Editing a minibinder against an Aquificales nucleotidyltransferase domain

The target is a polymerase beta nucleotidyltransferase domain-containing protein from Aquificales, possibly just one domain of it. The site is a largely hydrophobic helical face, bordered by polar and charged residues on neighboring strands and loops.

Target sequence: MRLYDFEKKALKRIFEDFDGEIYIFGSRLKNDKKGGDIDIILKPKKKLFLKDILKIQAKYFLLTDTNIDIIQYDENNPFIKEVMKNAKKLDLSSL

Starting binder, 83 residues: MFIEELKELISRVPLSNLKSLARELAAFFREYGRDRKIYYEFVKVIYESLKKKLEEEGEEIEEEDLKIIVFAIFRKILREARR

Modelled complex:
């Protein structure tokens, strides 16, 4: 998994008070430096609303000028279940 | 006139993806050029339309949070419009 330093700093900041689990999936799991959007699945302890997700995406963009794609975990969504097989839990303390 | 088209566009685009919303709006923004008075109208219409869509979803949003989201969207629009 490859993240630039500015992305790591932004992720630490926007999720510092987040209560739940954060997973990365998609192209960033490959050891590929060409980039792309960061694809995130959030598994929060308390369900997030659309406004919460929009705010996170907005803050990330304002800090980095790049995009973050966020999906809230839903055990009934076949796409999410398939993606979770290879998703990697993000440990903010290790960034 | 373009204001009504802008409102219609925002009403159709899913809000879960700011990138897609910004891309659609940037195409619209390019068509009208870089007239500075359009900037204020864009921001105002985006703000009102987004607030309305959130209210239709049953969500109340703090004014400051909505301003942050709208500011980010407009920044994305400007970047997309410049390529």
């Amino acid at each position: 998994m490859r993240l630039y330093d500015f992305e790591k700093k932004a992720l630490k900041r926007i999720f510092e008070d987040f209560d739940g689990e954060i997973y990365i999936f998609g192209s960033r799991l490959k050891n590929d430096k060409k980039g792309g959007d960061i694809d995130i699945i959030l598994k929060p302890k308390k369900k997030l609303f659309l406004k919460d997700i929009l705010k996170i995406q907005a803050k990330y963009f304002l800090l980095t000028d790049t995009n973050i794609d966020i999906i809230q975990y839903d055990e009934n969504n076949p796409f999410i279940k398939e993606v979770m097989k290879n998703a990697k839990k993000l440990d903010l303390s290790s960034l | 006139m373009f204001i009504e088209e802008l409102k219609e566009l925002i009403s159709r685009v899913p809000l879960s993806n700011l990138k897609s919303l910004a891309r659609e709006l940037a195409a619209f923004f390019r068509e009208y050029g870089r007239d500075r008075k359009i900037y204020y109208e864009f921001v105002k219409v985006i703000y009102e339309s987004l607030k309305k869509k959130l209210e239709e979803e049953g969500e109340e949003i703090e004014e400051e949070d909505l301003k942050i989201i709208v500011f980010a969207i407009f920044r994305k629009i400007l970047r997309e419009a410049r390529r």

All structures and binding effects here came from computer prediction, and none was measured at the bench. Each candidate was one edit to the binder, made on the running best and compared with it.

The first candidate was Leu54Met, in the binder's third helix, where leucine rested against target Leu50 and Lys51. The variant was a drop, predicted to bind worse. Methionine only grazed target Lys51 and Leu54, so the branched leucine probably filled this spot better.

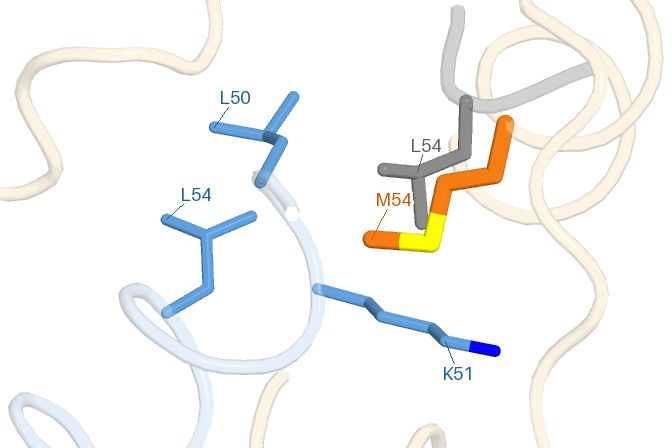
Leu54Met beside target Leu50, Lys51 and Leu54, with the old side chain gray, the new one orange and target residues blue. Dashes in these pictures mark polar contacts in a single prediction; only those that persist from model to model count as bonds in the text.

Lys76Met, in the binder's fourth helix, replaced a lysine that lay against target Phe61 and hydrogen-bonded to Asn67. It was expected to strengthen the complex and was carried forward. Methionine gave up the hydrogen bond but kept Phe61, suggesting that a flexible, uncharged chain suited that ring better.

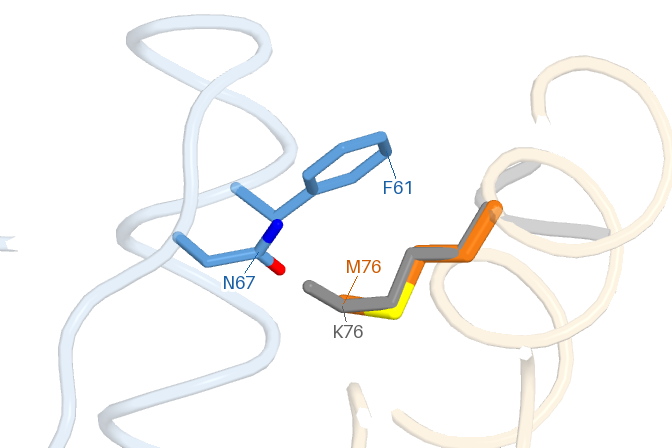
Lys76Met with target Phe61 and Asn67.

Ile69Arg, in the same helix, changed a residue touching target Leu54 and Lys55. It left the modelled hold on the target far looser. Arginine reached target Leu54 and hydrogen-bonded to Gln57, but the binder shifted and its Leu18 lost both of those partners. A long, charged chain apparently did not fit this hydrophobic seat.

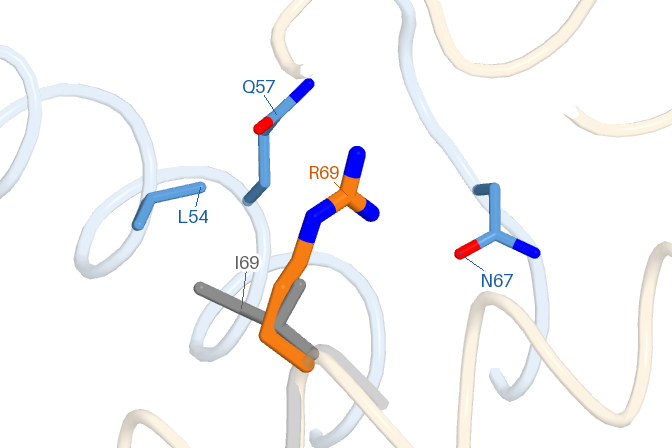
Ile69Arg with target Leu54, Gln57 and Asn67, the old binder laid onto the new pose.

Asn17Ser altered a binder loop residue that just brushed target Gln57 and Asp69. It rendered the binder neither more nor less potent in predicted binding, and Asn17 stayed. Serine still skimmed Gln57, and either small, neutral polar residue seemed acceptable.

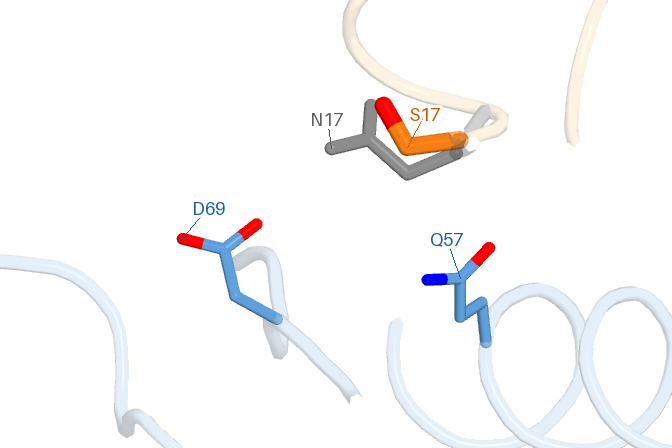
Asn17Ser with target Gln57 and Asp69.

Leu18Phe, in the binder's second helix, swapped out a leucine nestled against target Leu54, Gln57 and Ala58. It likely disfavored complex formation. The ring kept those neighbors, but binder Arg79 lost its salt bridge to target Asp65. The space may have suited leucine's shape better than a flat ring.

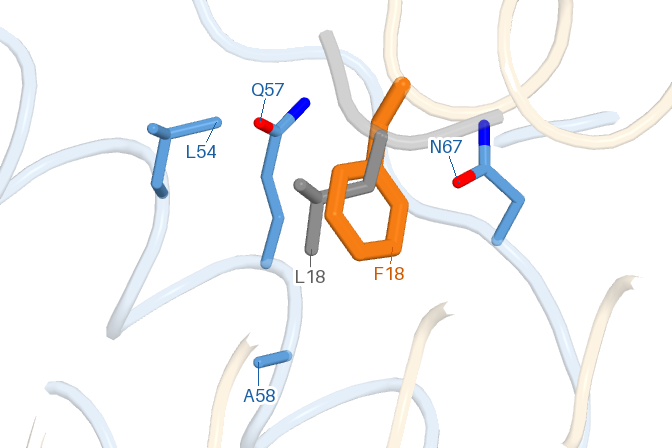
Leu18Phe with target Leu54, Gln57, Ala58 and Asn67.

Glu59Tyr changed a binder loop residue that lay along target Phe49, Leu50 and Lys51 and hydrogen-bonded to the backbone of the latter two. The variant was predicted to show weaker binding than the running best. Tyrosine lost the Lys51 bond, and binder Ile61 lost touch with that lysine. A carboxylate can accept hydrogen bonds from adjacent backbone amides, which tyrosine presumably could not match.

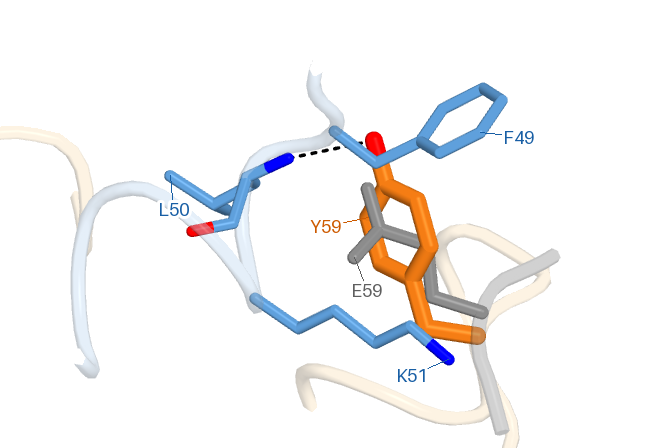
Glu59Tyr with target Phe49, Leu50 and Lys51.

Phe71Lys, in the binder's fourth helix, replaced a ring leaning on target Leu62. The prediction was no gain, no loss, so Phe71 remained. Lysine also reached Leu62, its carbon chain perhaps standing in for the ring.

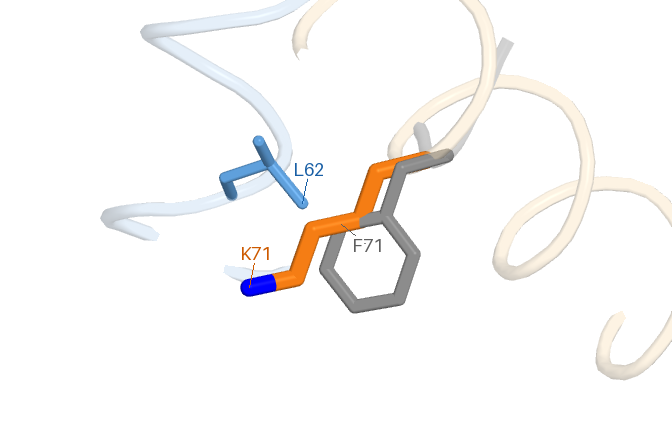
Phe71Lys with target Leu62.

Leu18His revisited the leucine against target Leu54, Gln57 and Ala58. It was expected to weaken the complex. Histidine hydrogen-bonded to Gln57 but lost Ala58. As with phenylalanine, a ring seemed a poor substitute for leucine, and the polar bond did not compensate.

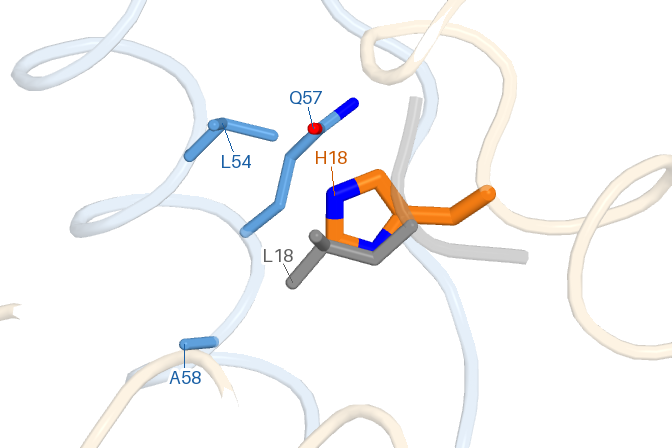
Leu18His with target Leu54, Gln57 and Ala58.

Glu59Lys reversed the charge of the residue bonded to the backbone of target Leu50 and Lys51. It left the predicted hold looser. Lysine touched target Phe49 and Lys51 but made neither bond, and binder Glu60 lost its backbone bond to Lys51. Binder Glu57 picked up the Leu50 backbone, apparently not enough to replace an acceptor at 59.

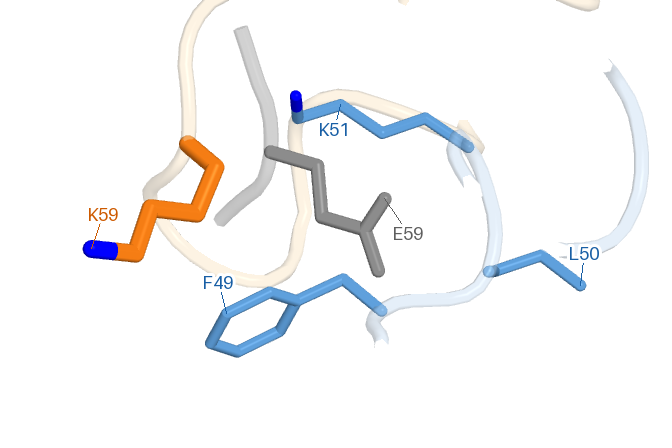
Glu59Lys with target Phe49, Leu50 and Lys51.

Leu54Asn put a polar residue where the binder's leucine met target Leu50 and Lys51. It rendered the binder far less potent in computed binding. Asparagine kept both neighbors and bonded to the Lys51 backbone, while binder Glu59 lost its backbone bonds and formed a salt bridge with Lys51. Leucine probably supplied hydrophobic contact and helped keep that glutamate in place.

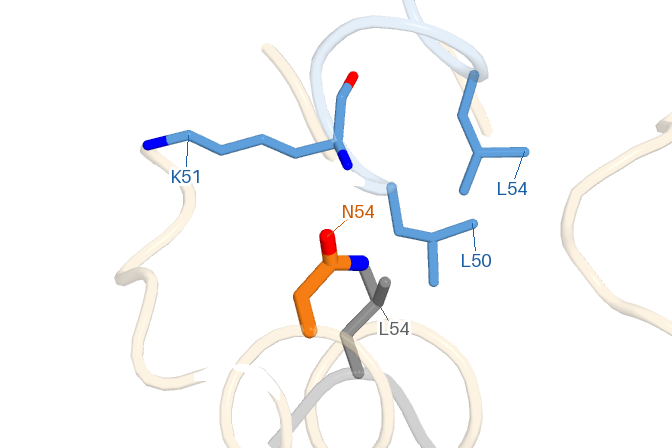
Leu54Asn with target Leu50, Lys51 and Leu54.

Met76Phe exchanged the methionine lying against target Phe61. By prediction, it disfavored complex formation. Phenylalanine touched the same residue, so the contacts did not explain the result, though a rigid ring may have settled less easily than methionine.

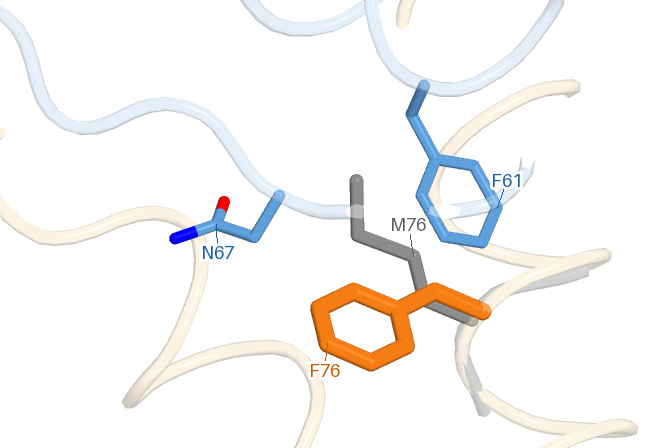
Met76Phe with target Phe61 and Asn67.

Asp65Trp, in the binder's fourth helix, removed a salt bridge to target Lys55. Expected binding was on par with the running best, which stood. Tryptophan lay against target Lys55 and Lys59, and contact with their carbon chains may have offset the lost charge pair.

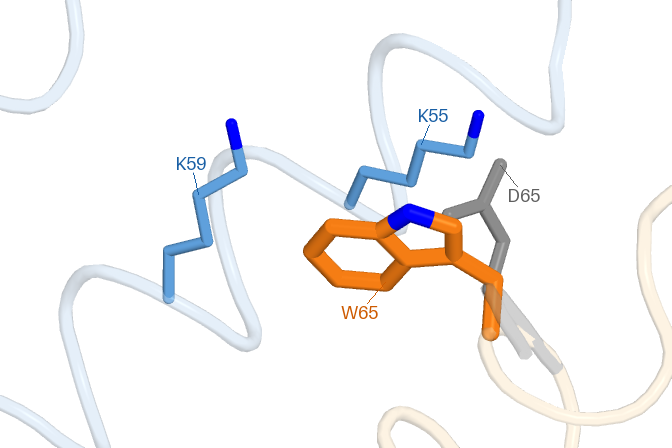
Asp65Trp with target Lys55 and Lys59.

Leu15Ile changed a binder loop residue then touching target Leu50 and Leu54. The variant was a keeper, predicted to bind better, and became the running best. Isoleucine retained only Leu50, but binder Asn17 gained a hydrogen bond to target Asp69, and binder Arg79 met Phe61. Branching nearer the backbone may have repositioned the loop favorably.

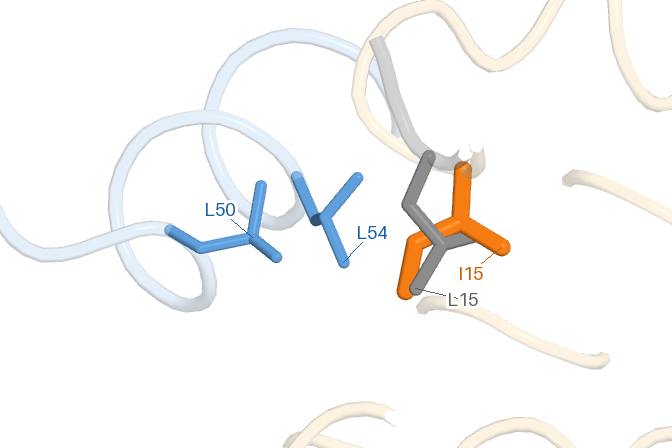
Leu15Ile with target Leu50 and Leu54.

Phe71Lys came up again, now alongside Ile15, with the ring still against target Leu62. It was expected to leave the complex about as strong, and was not kept. Lysine again maintained the contact, suggesting that no ring was needed.

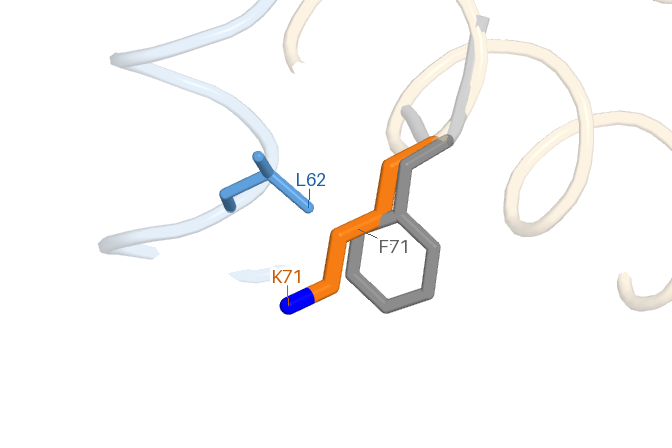
Phe71Lys in the Ile15 binder, with target Leu62.

Asn17Asp edited the asparagine now hydrogen-bonded to target Asp69. It loosened the modelled hold. Aspartate put a negative charge next to that acid, and binder Ser16 lost its backbone bond to target Gln57. Since neutral serine had been tolerated, repulsion was the likely cause.

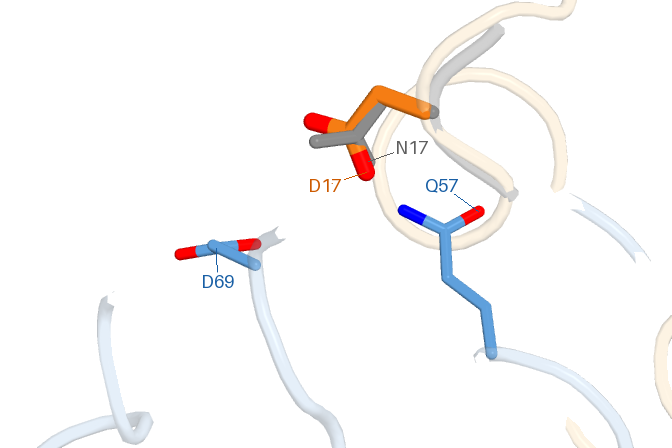
Asn17Asp with target Gln57 and Asp69.

Val13Thr altered a binder loop residue with no lasting target contact. It made the binder neither more nor less potent in predicted binding, and Val13 stayed. The similarly shaped threonine also remained clear of the target, which probably explained the tie.

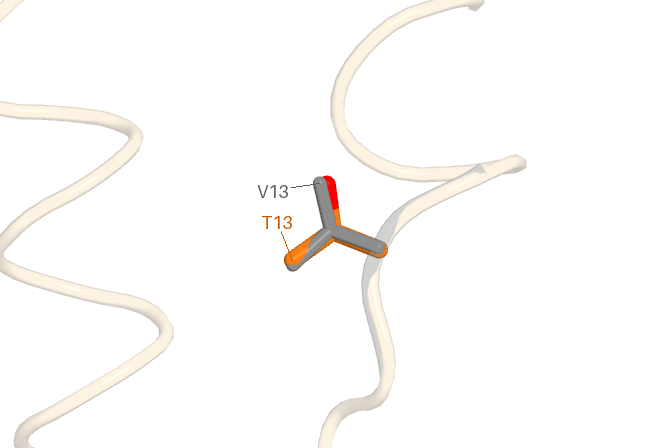
Val13Thr, with no target residue close enough to draw.

Asp65Glu lengthened the binder's acid paired with target Lys55. It likely left complex formation unaffected and was not adopted. Glutamate preserved the salt bridge, and together with the tryptophan result this suggested a permissive position.

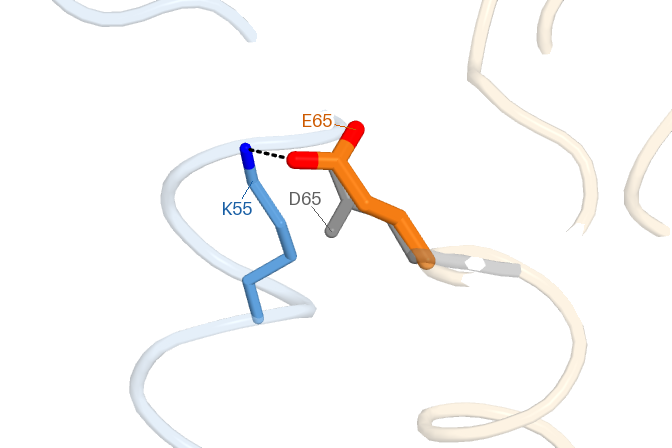
Asp65Glu with target Lys55.

Ile69Leu rearranged a side chain that by then touched target Leu54, Lys55 and Ala58. Weaker binding than the running best was predicted. Leucine lost Ala58, and binder Ser16 lost its backbone bond to target Gln57. Isoleucine's exact shape seemed to matter, beyond its hydrophobicity.

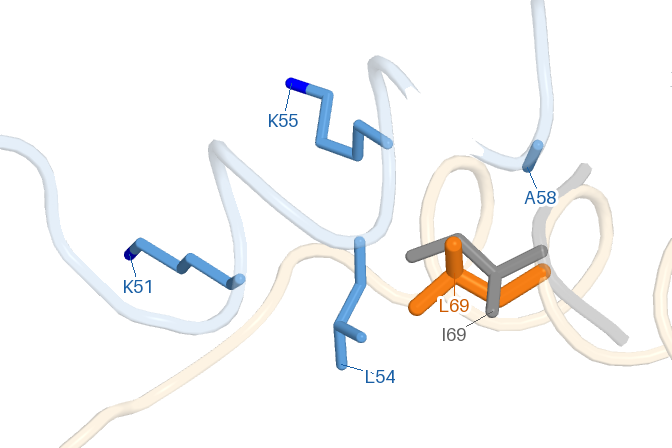
Ile69Leu with target Lys51, Leu54, Lys55 and Ala58.

Ile61Trp enlarged a binder loop residue resting on target Lys51. The variant was a drop, predicted to bind far worse. Tryptophan still touched Lys51, but binder Leu54 lost that lysine, Ile69 lost target Ala58, and Ser16 lost its bond to target Gln57. The bulky ring may have wedged the surfaces apart.

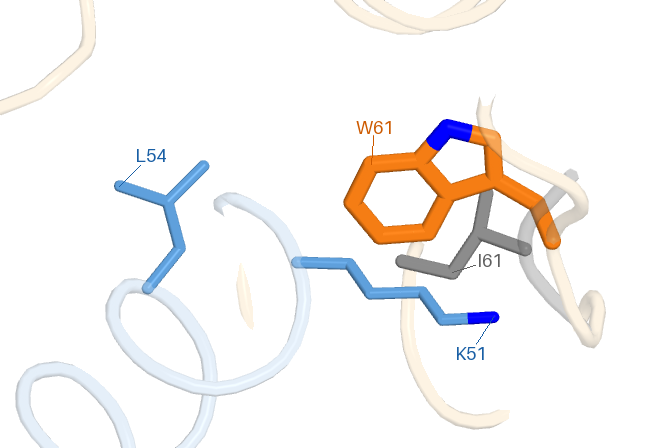
Ile61Trp with target Lys51 and Leu54.

The best design overall carried Lys76Met and Leu15Ile. It was predicted to bind far better than the starting binder, with a confidently modelled interface.

Final binder: MFIEELKELISRVPISNLKSLARELAAFFREYGRDRKIYYEFVKVIYESLKKKLEEEGEEIEEEDLKIIVFAIFRMILREARR

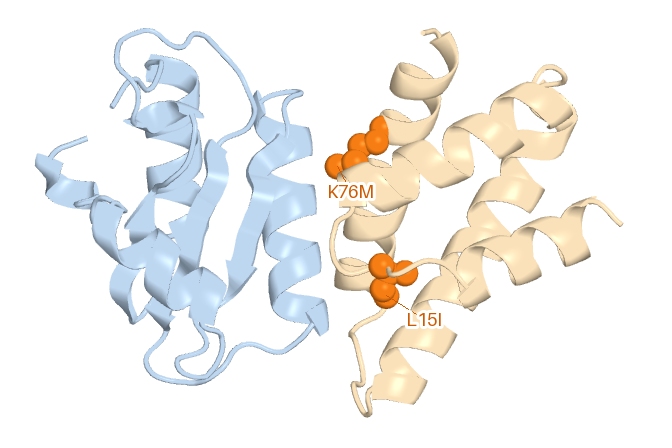
The final complex, with the target pale blue, the binder pale orange and the side chains that differ from the start as orange spheres.

For this target, the predictions favored closely fitted aliphatic side chains along the helical face: binder Ile15 and Leu54 against target Leu50, Leu18 and Ile69 against target Leu54 and Ala58, Ile61 against target Lys51, and Met76 against target Phe61. Around them, they favored Glu59 bonding to the target's Leu50 and Lys51 backbone, and a neutral polar residue at 17 near target Asp69. Binder Lys19 and Arg75 formed salt bridges to target Asp37 and Asp65, respectively, though neither was edited. Binder positions 13, 65 and 71 tolerated the edits tried.

The predictions argued against rings at binder positions 18, 59, 61 and 76, an acid at 17, a base at 59, and polar or charged residues at 54 and 69, where new hydrogen bonds did not make up for the disturbed fit. Even methionine at 54 and leucine at 69 lowered predicted binding, so shape appeared to count as well as hydrophobicity.